# Substitutions in an antibody Fv against a cysteine dioxygenase family protein

The target is a cysteine dioxygenase family protein from a Planctomycetota bacterium. Its site combines loops with a strand near the C-terminus, where hydrophobic and charged side chains lie close together.

Target sequence: MTTSPDPTFAPPIRRLLDRVAAAAKLNDIEATCAGVKAALCEEIVDGGLELPRELVRPASDRYARRLLAKCPDNLFAIVIMVWGTGQGTPIHDHAGKWCVECVYDGRIKVTSYDRLEETETTARFRAEDVVFAEKGNAGALIPPRDYHVIENAREAPSVTIHVYGGEMDGCHAFFPLEADCYEKKWCDLCYTPIE

Starting Fv: VH: QVQLVQSGAELKKPGSSVKVSCKASGYTSFNSVYNWVKQAPGQGLEWIGRILTPIGETHYNQDFKDKATLTVDKSTNTAYMELSSLRSEDTAVYYCARIADGSKADWGQGTLVTVSS VL: DIQMTQSPSTLSASVGDRVTITCKASENNGLLNSWYQQKPGKAPKLLIYGTSYLATGVPSRFSGSGSGTDFTLTISSLQPDDFATYYCGQTDPEGKTFGQGTKVEVK

Co-folded model of the target and the binder:
């Protein structure tokens, strides 16, 4: 059993960590994602999960990205994302890791993309689906079908909880070149300071 | 759909500078790229450079590296191109063109810059 | 740097004609081709991207083809609205290059 990195976490957070750890040990990625999804949705909606105030403070120049917990053997990591007004992402992948995301507070627009072609430096994409998600709504992202855009969909900050199959310190992001063709770039991901 | 409106025509003296604006209206996605294109009188299209809105990264045609500076003001959805040390060969129509996720390229109406003594 | 050379520079045609414009890249870098239409006093308009895909709202009489260094724009049956100047182009992460243009005018 992976342990909580901070024994002072409130009981709902400790319960979330235990449930995620149990799901992450399954030898079936779909079962893992289903378990993590249930844990996030149930603890957020029914379990009284309250994130520490310092983790949910928006940043002015871009979305905030803060580590809640990391499994000691790197089986999973839980990251808090805070989306200010007008903030979002380019099209991106998840560095080959499974990801489960859930809305903790607010409203998010998620657009999924199909990759049509790819080279070392470019890719073509077609938008597949657009989903609006609110508190307790969750989705799983399993490579190679994990290309998406996240955008804040309200005039106040929104907060999401992301569980990755191991700590994610970078990903590919895709920037428009012409029509449906995008420039492929590796982007390092850093944690936003806790204040 | 997005509409791009560029600033009006400019008459400039050699050695001065000019800043052309390109304002996007309507829905704009976070991940936009603005390209700038020069068309001298009676000539074809020449790419100046582009700016990637989310990260502010710029790429320039080598011929314009010391001539043009591209910026974006995200709060007003306005892209800018500044041309420095103007000379007569800088006389041209300048276009902005915007590309965003899932959208076709949109072009501004063009801005005539005339450089004369 | 890639140079794009279009042929012909000027083409006289009548409504109903099949029009073919070619574009040759100075080297094969694996990039896909685009085509633009421009009328006097107007901004360019994207017609073809990815060598052969029609941009939104472009009539099916326009088609693009090619590979390597050689690319073609075809108008299967020229319409009055098609008298314009056409540019080919290539775009990569480093930049963008246009051909010198082909003017299609009334015969």
């Amino acid at each position: 059993m992976t342990t909580s990195p901070d024994p002072t976490f409130a009981p709902p957070i400790r319960r979330l960590l235990d449930r995620v750890a149990a799901a992450a040990k399954l030898n079936d990625i779909e079962a893992t994602c289903a378990g993590v999804k249930a844990a996030l949705c149930e603890e957020i909606v029914d379990g009284g999960l309250e994130l520490p105030r310092e983790l949910v403070r928006p940043a002015s120049d871009r979305y905030a990205r803060r580590l809640l917990a990391k499994c000691p053997d790197n089986l999973f990591a839980i990251v808090i994302m805070v989306w200010g007004t007008g903030q979002g992402t380019p099209i991106h992948d998840h560095a080959g890791k499974w990801c489960v995301e859930c809305v903790y507070d607010g409203r998010i627009k998620v657009t999924s993309y199909d990759r049509l072609e790819e080279t070392e430096t470019t890719a073509r994409f077609r938008a597949e689906d657009v989903v609006f998600a609110e508190k307790g709504n969750a989705g799983a992202l399993i490579p190679p079908r994990d290309y998406h855009v996240i955008e804040n969909a309200r005039e106040a900050p929104s907060v999401t909880i992301h569980v990755y199959g191991g700590e994610m310190d970078g990903c590919h992001a895709f920037f428009p070149l012409e029509a449906d063709c995008y420039e492929k770039k590796w982007c390092d991901l850093c944690y936003t300071p806790i204040e | 759909q997005v509409q791009l409106v560029q600033s009006g025509a400019e008459l400039k003296k050699p050695g001065s500078s000019v800043k052309v604006s390109c304002k996007a209206s309507g829905y704009t996605s976070f991940n936009s790229v603005y390209n700038w294109v020069k068309q001298a009188p009676g000539q074809g299209l020449e790419w100046i450079g582009r700016i990637l809105t989310p990260i502010g990264e710029t790429h320039y045609n080598q011929d314009f590296k010391d001539k043009a500076t591209l910026t974006v003001d995200k709060s007003t959805n306005t892209a800018y191109m500044e041309l420095s040390s103007l000379r007569s060969e800088d006389t041209a129509v300048y276009y902005c063109a915007r590309i965003a996720d899932g959208s076709k390229a949109d072009w501004g109406q063009g801005t005539l810059v005339t450089v004369s003594s | 740097d890639i140079q794009m050379t279009q042929s012909p520079s000027t083409l006289s045609a009548s409504v109903g004609d099949r029009v073919t414009i070619t574009c040759k890249a100075s080297e094969n870098n694996g990039l896909l081709n685009s085509w633009y239409q421009q009328k006097p006093g107007k901004a360019p308009k994207l017609l073809i991207y990815g060598t052969s895909y029609l941009a939104t709202g472009v009539p099916s009489r326009f088609s693009g083809s090619g590979s390597g260094t050689d690319f073609t724009l075809t108008i299967s049956s020229l319409q009055p609205d098609d008298f314009a100047t056409y540019y080919c182009g290539q775009t990569d992460p480093e930049g963008k290059t246009f051909g010198q243009g082909t003017k299609v005018e009334v015969k």

All structures and outcomes here are computed, and none has been confirmed by experiment. Numbering is sequential along each chain. Antibody residues are marked VH or VL, and unmarked residues belong to the target.

## VH Tyr27 to Phe and VL Leu32 to Asn

The predicted result of this pair is a large loss of binding. VH Tyr27, in CDR-H1, hydrogen-bonds to Glu151, which phenylalanine's side chain cannot do, while VL Leu32 has no stable contact. The variant cannot be placed reliably on the target, so the cause remains open.

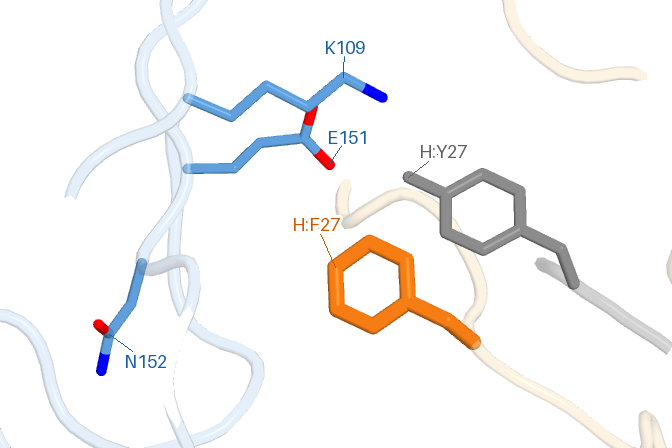
VH Tyr27 to Phe near Glu151, with the old side chain gray, the new one orange and target residues blue. These views use one predicted model apiece and draw its polar contacts as dashes; a bond that most other predictions lack is treated as absent in the text.

## VL Tyr53 to Lys

The modeled complex suggests that this substitution greatly tightens binding. In CDR-L2, tyrosine rests against Arg124 and hydrogen-bonds to it, whereas lysine forms a salt bridge with Asp180. That pairing apparently outweighs the like charge of nearby Arg124. The variant becomes the best design so far.

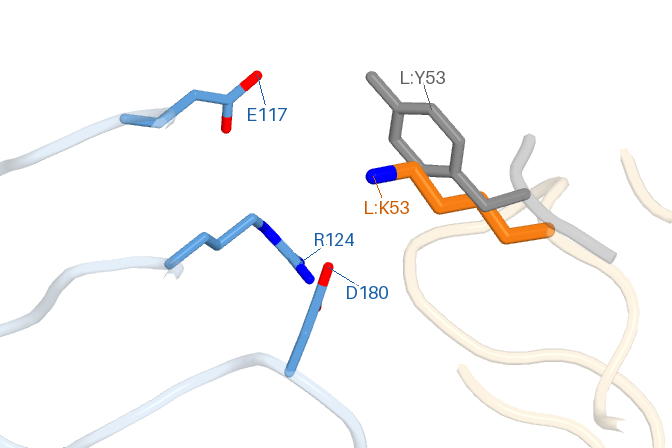
VL Tyr53 to Lys with Arg124 and Asp180.

## VL Asp92 to Met and VL Lys96 to Val

With these CDR-L3 substitutions, the interface is predicted to bind far worse. VL position 92 only grazes Leu177 in either form, but valine gives up the salt bridge from VL Lys96 to Glu178. The Fv also shifts, and VH Asn31 loses Phe174 and Pro176. This wider rearrangement may contribute, and both substitutions are dropped.

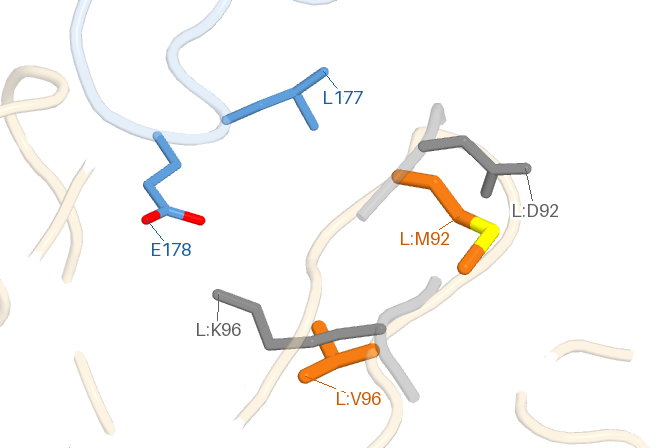
VL Asp92 to Met and VL Lys96 to Val with Leu177 and Glu178.

## VH Gly102 to Pro, VL Leu32 to Glu and VL Asn33 to Ala

The prediction for this set is a large loss. VH Gly102, in CDR-H3, makes a backbone hydrogen bond to Tyr182, while neither VL residue has a lasting contact. Proline could distort the loop, but no dependable complex emerges to test that idea.

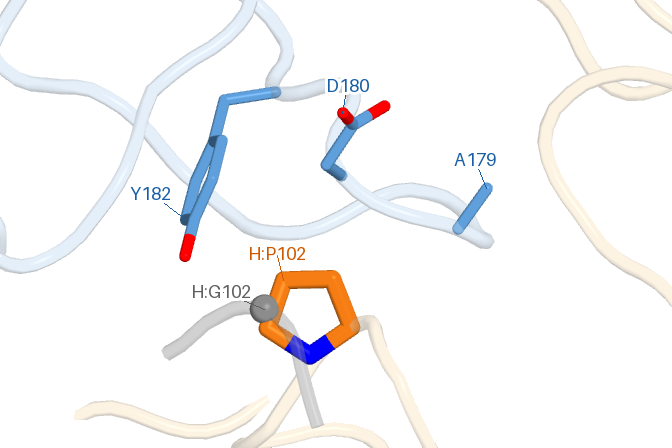
VH Gly102 to Pro near Ala179, Asp180 and Tyr182.

## VH Phe30 to Gln and VH Ile55 to Glu

Modeling suggests that this pair greatly loosens binding. VH Phe30 lies along Gln87, Gly88 and Thr89, whereas glutamine meets Gly86 and Gln87. Glutamate in CDR-H2 abandons the contact of VH Ile55 with Phe175 and only brushes Arg62. VH Pro54 also loses Phe175, so uncovering this hydrophobic ring is a plausible cost.

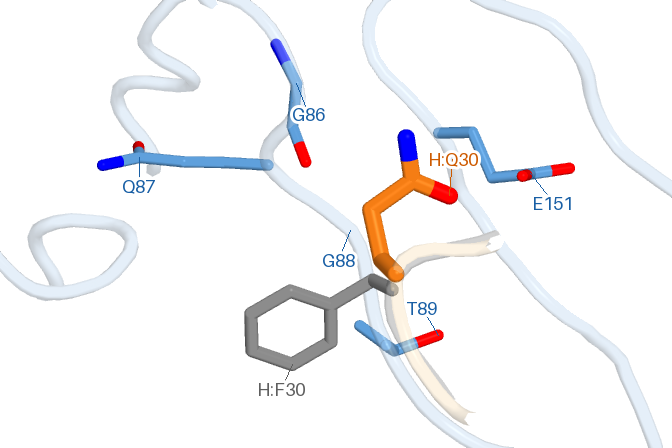
VH Phe30 to Gln beside Gly86, Gln87, Gly88 and Thr89.

## VH Pro54 to Tyr, VH Gly102 to Val and VL Gly50 to Asp

This variant is predicted to bind about as well as the best design so far. Tyrosine keeps Phe175, adds Thr89 and Pro90, and hydrogen-bonds to the Gly88 backbone. Valine trades the Tyr182 bond for contact with Ala179 and Asp180. Aspartate pairs with Arg124 but sits near the like-charged Asp180. Gains and losses may cancel, and nothing is carried forward.

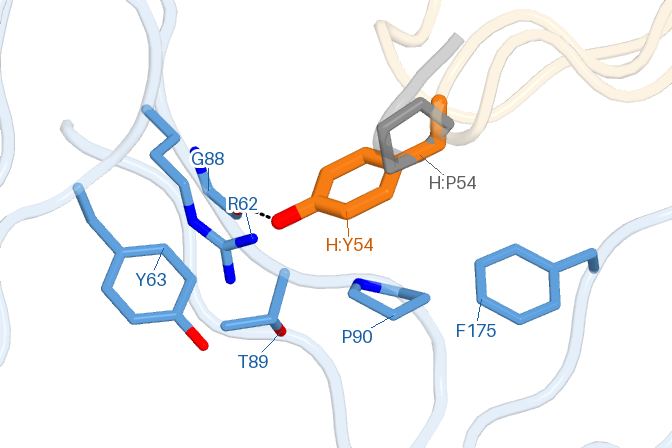
VH Pro54 to Tyr with Gly88, Thr89, Pro90 and Phe175.

## VH Val33 to Thr and VH Ala105 to Glu

The computed outcome for this pair is a gain. VH Val33 touches Phe175 and Pro176. Threonine, similar in shape, keeps the Pro176 contact and adds a hydrogen bond to its backbone. VH position 105 stays out of contact, so the new bond is the likelier explanation, although it is not tested alone. Both substitutions enter the best design so far.

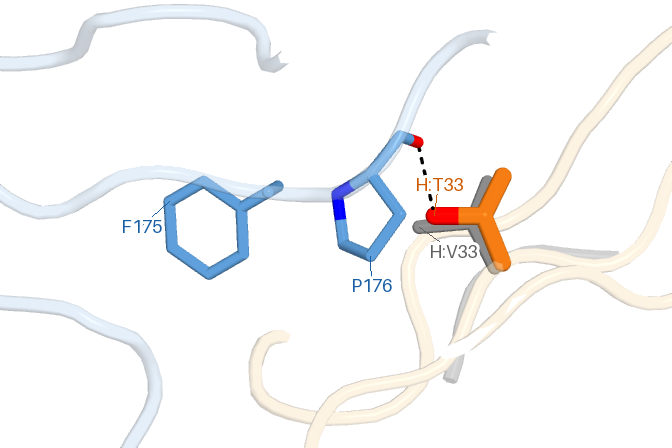
VH Val33 to Thr with Phe175 and Pro176.

## VH Leu52 to Pro, VL Ser34 to Gly and VL Pro93 to Lys

The model indicates that these substitutions weaken binding sharply. Proline at VH 52 still meets Phe175, but glycine removes the hydrogen bond from VL Ser34 to Glu178. VL Pro93 sits against Thr122, Leu177 and Glu183, whereas lysine reaches only Thr121. Either loss could matter, and the set is discarded.

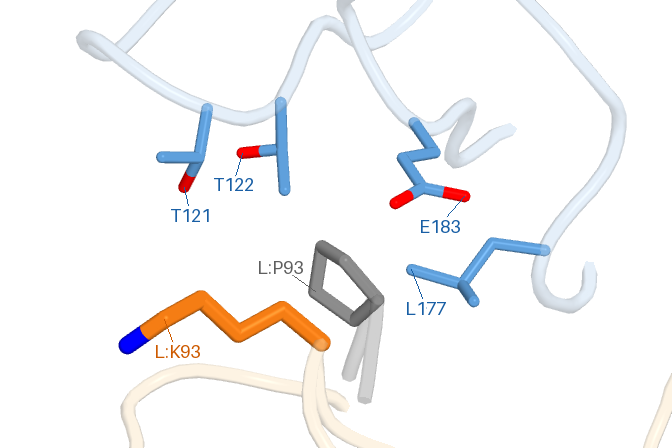
VL Pro93 to Lys with Thr121, Thr122, Leu177 and Glu183.

## VH Glu57 to Asp and VL Lys96 to Arg

For this variant, predicted binding is essentially unchanged. The shorter aspartate keeps the salt bridge to Lys185 and escapes the like charge of Glu183, which now pairs with VH Arg50. Arginine at VL 96 loses the Glu178 salt bridge and merely skims Leu177. That bridge therefore seems dispensable here, perhaps through compensation. Neither substitution is kept.

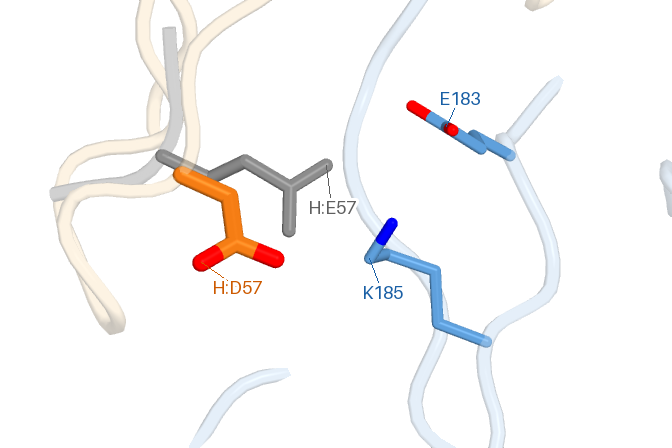
VH Glu57 to Asp with Glu183 and Lys185.

## VH Leu52 to Asn

The prediction for this single substitution is a loss. Leucine lies against Phe175, while asparagine makes only glancing contact, and VH Ile55 loses Lys185. A small polar amide is probably a poorer partner for the aromatic ring, and leucine is retained.

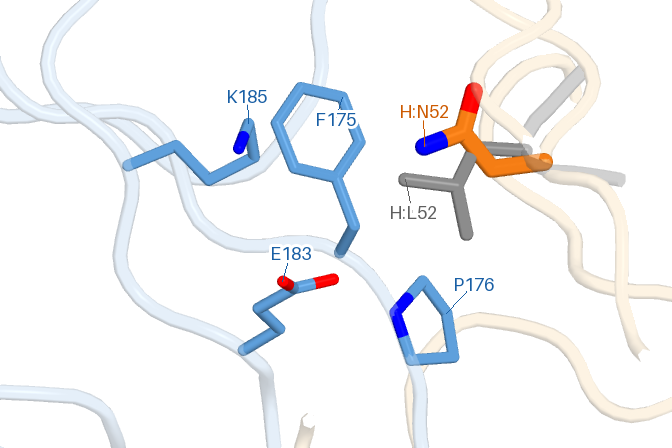
VH Leu52 to Asn near Phe175, Glu183 and Lys185.

## VH Leu52 to Asn and VL Pro93 to Gly

The modeled complex suggests that this pair loosens binding greatly. Asparagine does rest against Phe175 this time, but glycine loses Thr122 and scarcely reaches Leu177 or Glu183. The drop exceeds that of the previous round, which points to an added cost from removing VL Pro93, perhaps through lost packing or a more flexible CDR-L3.

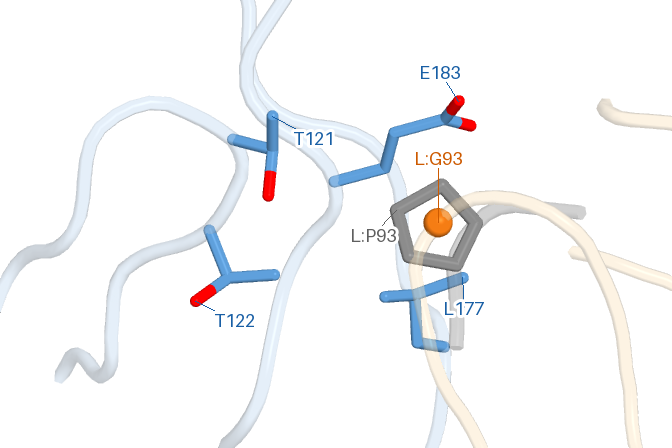
VL Pro93 to Gly with Thr122, Leu177 and Glu183.

## VH Ser29 to Lys, VH Thr33 to Arg and VL Tyr49 to Phe

This interface is predicted to bind worse. Lysine turns a marginal contact with Glu151 into a salt bridge, but approaches Lys109. Arginine keeps the Pro176 backbone bond and pairs with Glu183, while phenylalanine keeps Ala179 and adds Asp180. However, VH Phe30 loses Thr89 and its bond to Glu151, and VH Asn31 loses its bond to Phe174. The new salt bridges may not repay this disturbance of CDR-H1.

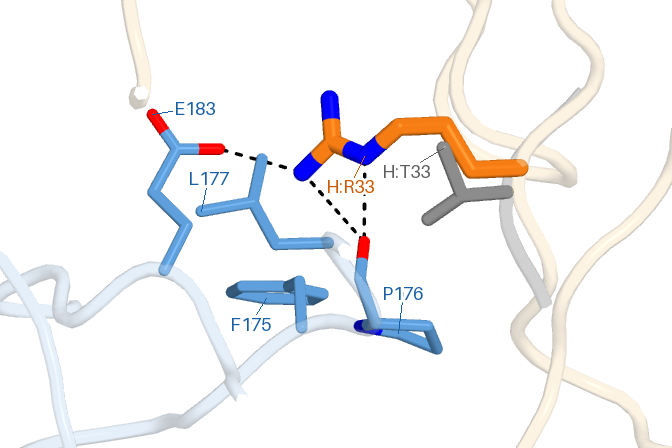
VH Thr33 to Arg with Pro176 and Glu183.

## VH Phe30 to Ser and VL Tyr49 to Phe

The computed result here is a loss. Serine hydrogen-bonds to the Gly88 backbone but gives up the packing along Gln87 to Thr89 and the backbone bond to Glu151. The framework residue at VL 49 touches Ala179 either way. Reduced loop contact may be responsible, although VL Phe49 appears in the previous round too and cannot be cleared.

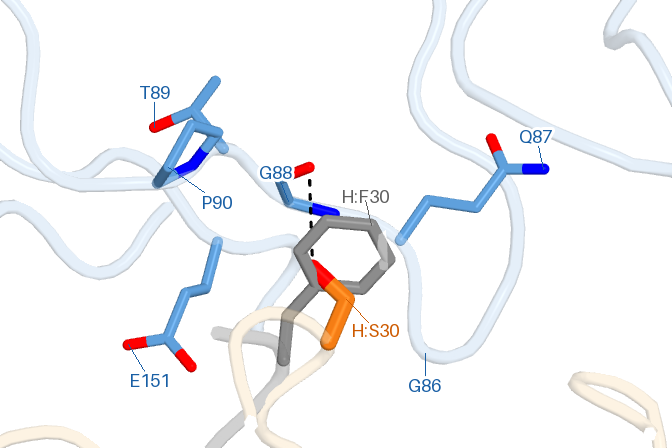
VH Phe30 to Ser beside Gln87, Gly88, Thr89 and Glu151.

## VH Phe30 to Thr, VH Leu52 to Tyr and VH Pro54 to Phe

Modeling suggests that these substitutions tighten binding. Threonine keeps Gln87 and Gly88 but loses Thr89 and Glu151. Both new aromatic residues preserve contact with Phe175. Tyrosine adds Leu177 and Glu183, hydrogen-bonding to the latter, while phenylalanine reaches Tyr63 and Pro90 and bonds to Arg62 through its backbone. Broader coverage around Phe175 plausibly explains the gain, though individual contributions are unresolved. All three join the best design so far.

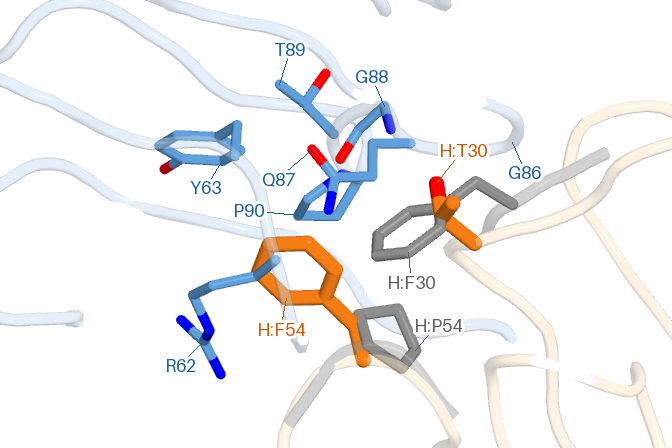
VH Phe30 to Thr and VH Pro54 to Phe with Arg62, Tyr63, Gln87, Gly88 and Pro90.

## VH Asp101 to Pro, VL Leu32 to Glu and VL Pro93 to Val

This variant is predicted to bind about the same. Proline replaces the faint contacts of VH Asp101 with packing against Pro176 and Tyr182. Glutamate loses the contacts that VL Leu32 now makes with Glu178 and Cys181, and only grazes Arg124. Valine keeps Glu183 but exchanges Thr122 and Leu177 for Thr121. These effects may offset one another, and the set is not adopted.

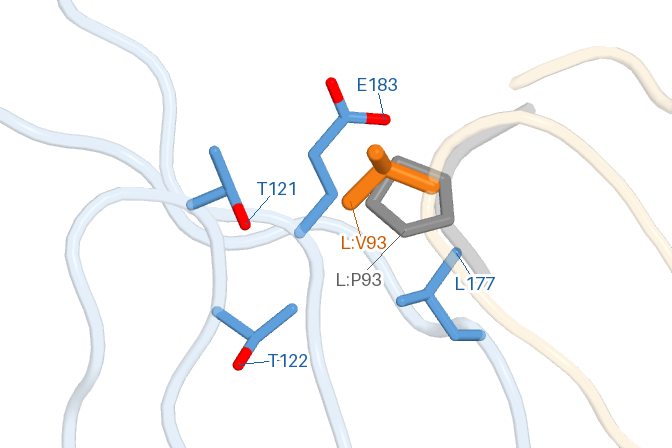
VL Pro93 to Val with Thr121, Thr122, Leu177 and Glu183.

## The resulting design

The best design overall carries VH Phe30 to Thr, VH Val33 to Thr, VH Leu52 to Tyr, VH Pro54 to Phe, VH Ala105 to Glu and VL Tyr53 to Lys. It is predicted to bind far better than the starting Fv, through a confidently modeled interface.

Final Fv: VH: QVQLVQSGAELKKPGSSVKVSCKASGYTSTNSTYNWVKQAPGQGLEWIGRIYTFIGETHYNQDFKDKATLTVDKSTNTAYMELSSLRSEDTAVYYCARIADGSKEDWGQGTLVTVSS VL: DIQMTQSPSTLSASVGDRVTITCKASENNGLLNSWYQQKPGKAPKLLIYGTSKLATGVPSRFSGSGSGTDFTLTISSLQPDDFATYYCGQTDPEGKTFGQGTKVEVK

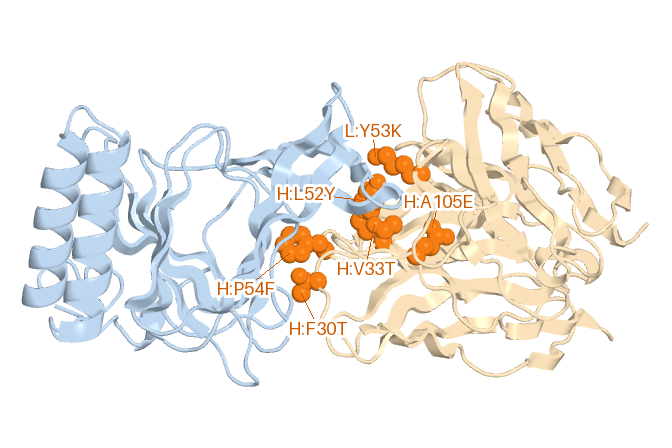
The final complex, with the target pale blue, the Fv pale orange and the side chains that differ from the start as orange spheres.

## What the target wants from a binder

The predictions favor close coverage of the stretch from Phe174 to Lys185. Around Phe175, they favor aromatic side chains at VH 52 and 54, with hydrophobic VH Ile55 alongside. Small polar residues, VH Asn31 and VH Thr33, suit the backbone at Phe174 and Pro176, while VH Thr30 covers the Gln87 loop and VH Tyr27 bonds to Glu151.

On the light chain, the clearest preference is for lysine at VL 53, opposite Asp180. The favored design also surrounds Glu178 with VL Ser34, VL Thr91 and VL Lys96, and keeps compact VL Pro93 against Leu177.

The predictions disfavor asparagine at VH 52 and glycine at VL 93 and, less certainly, glutamate at VH 55 and lysine at VL 93. Extra salt bridges do not ensure a predicted gain, particularly when they come at the expense of existing packing and backbone hydrogen bonds.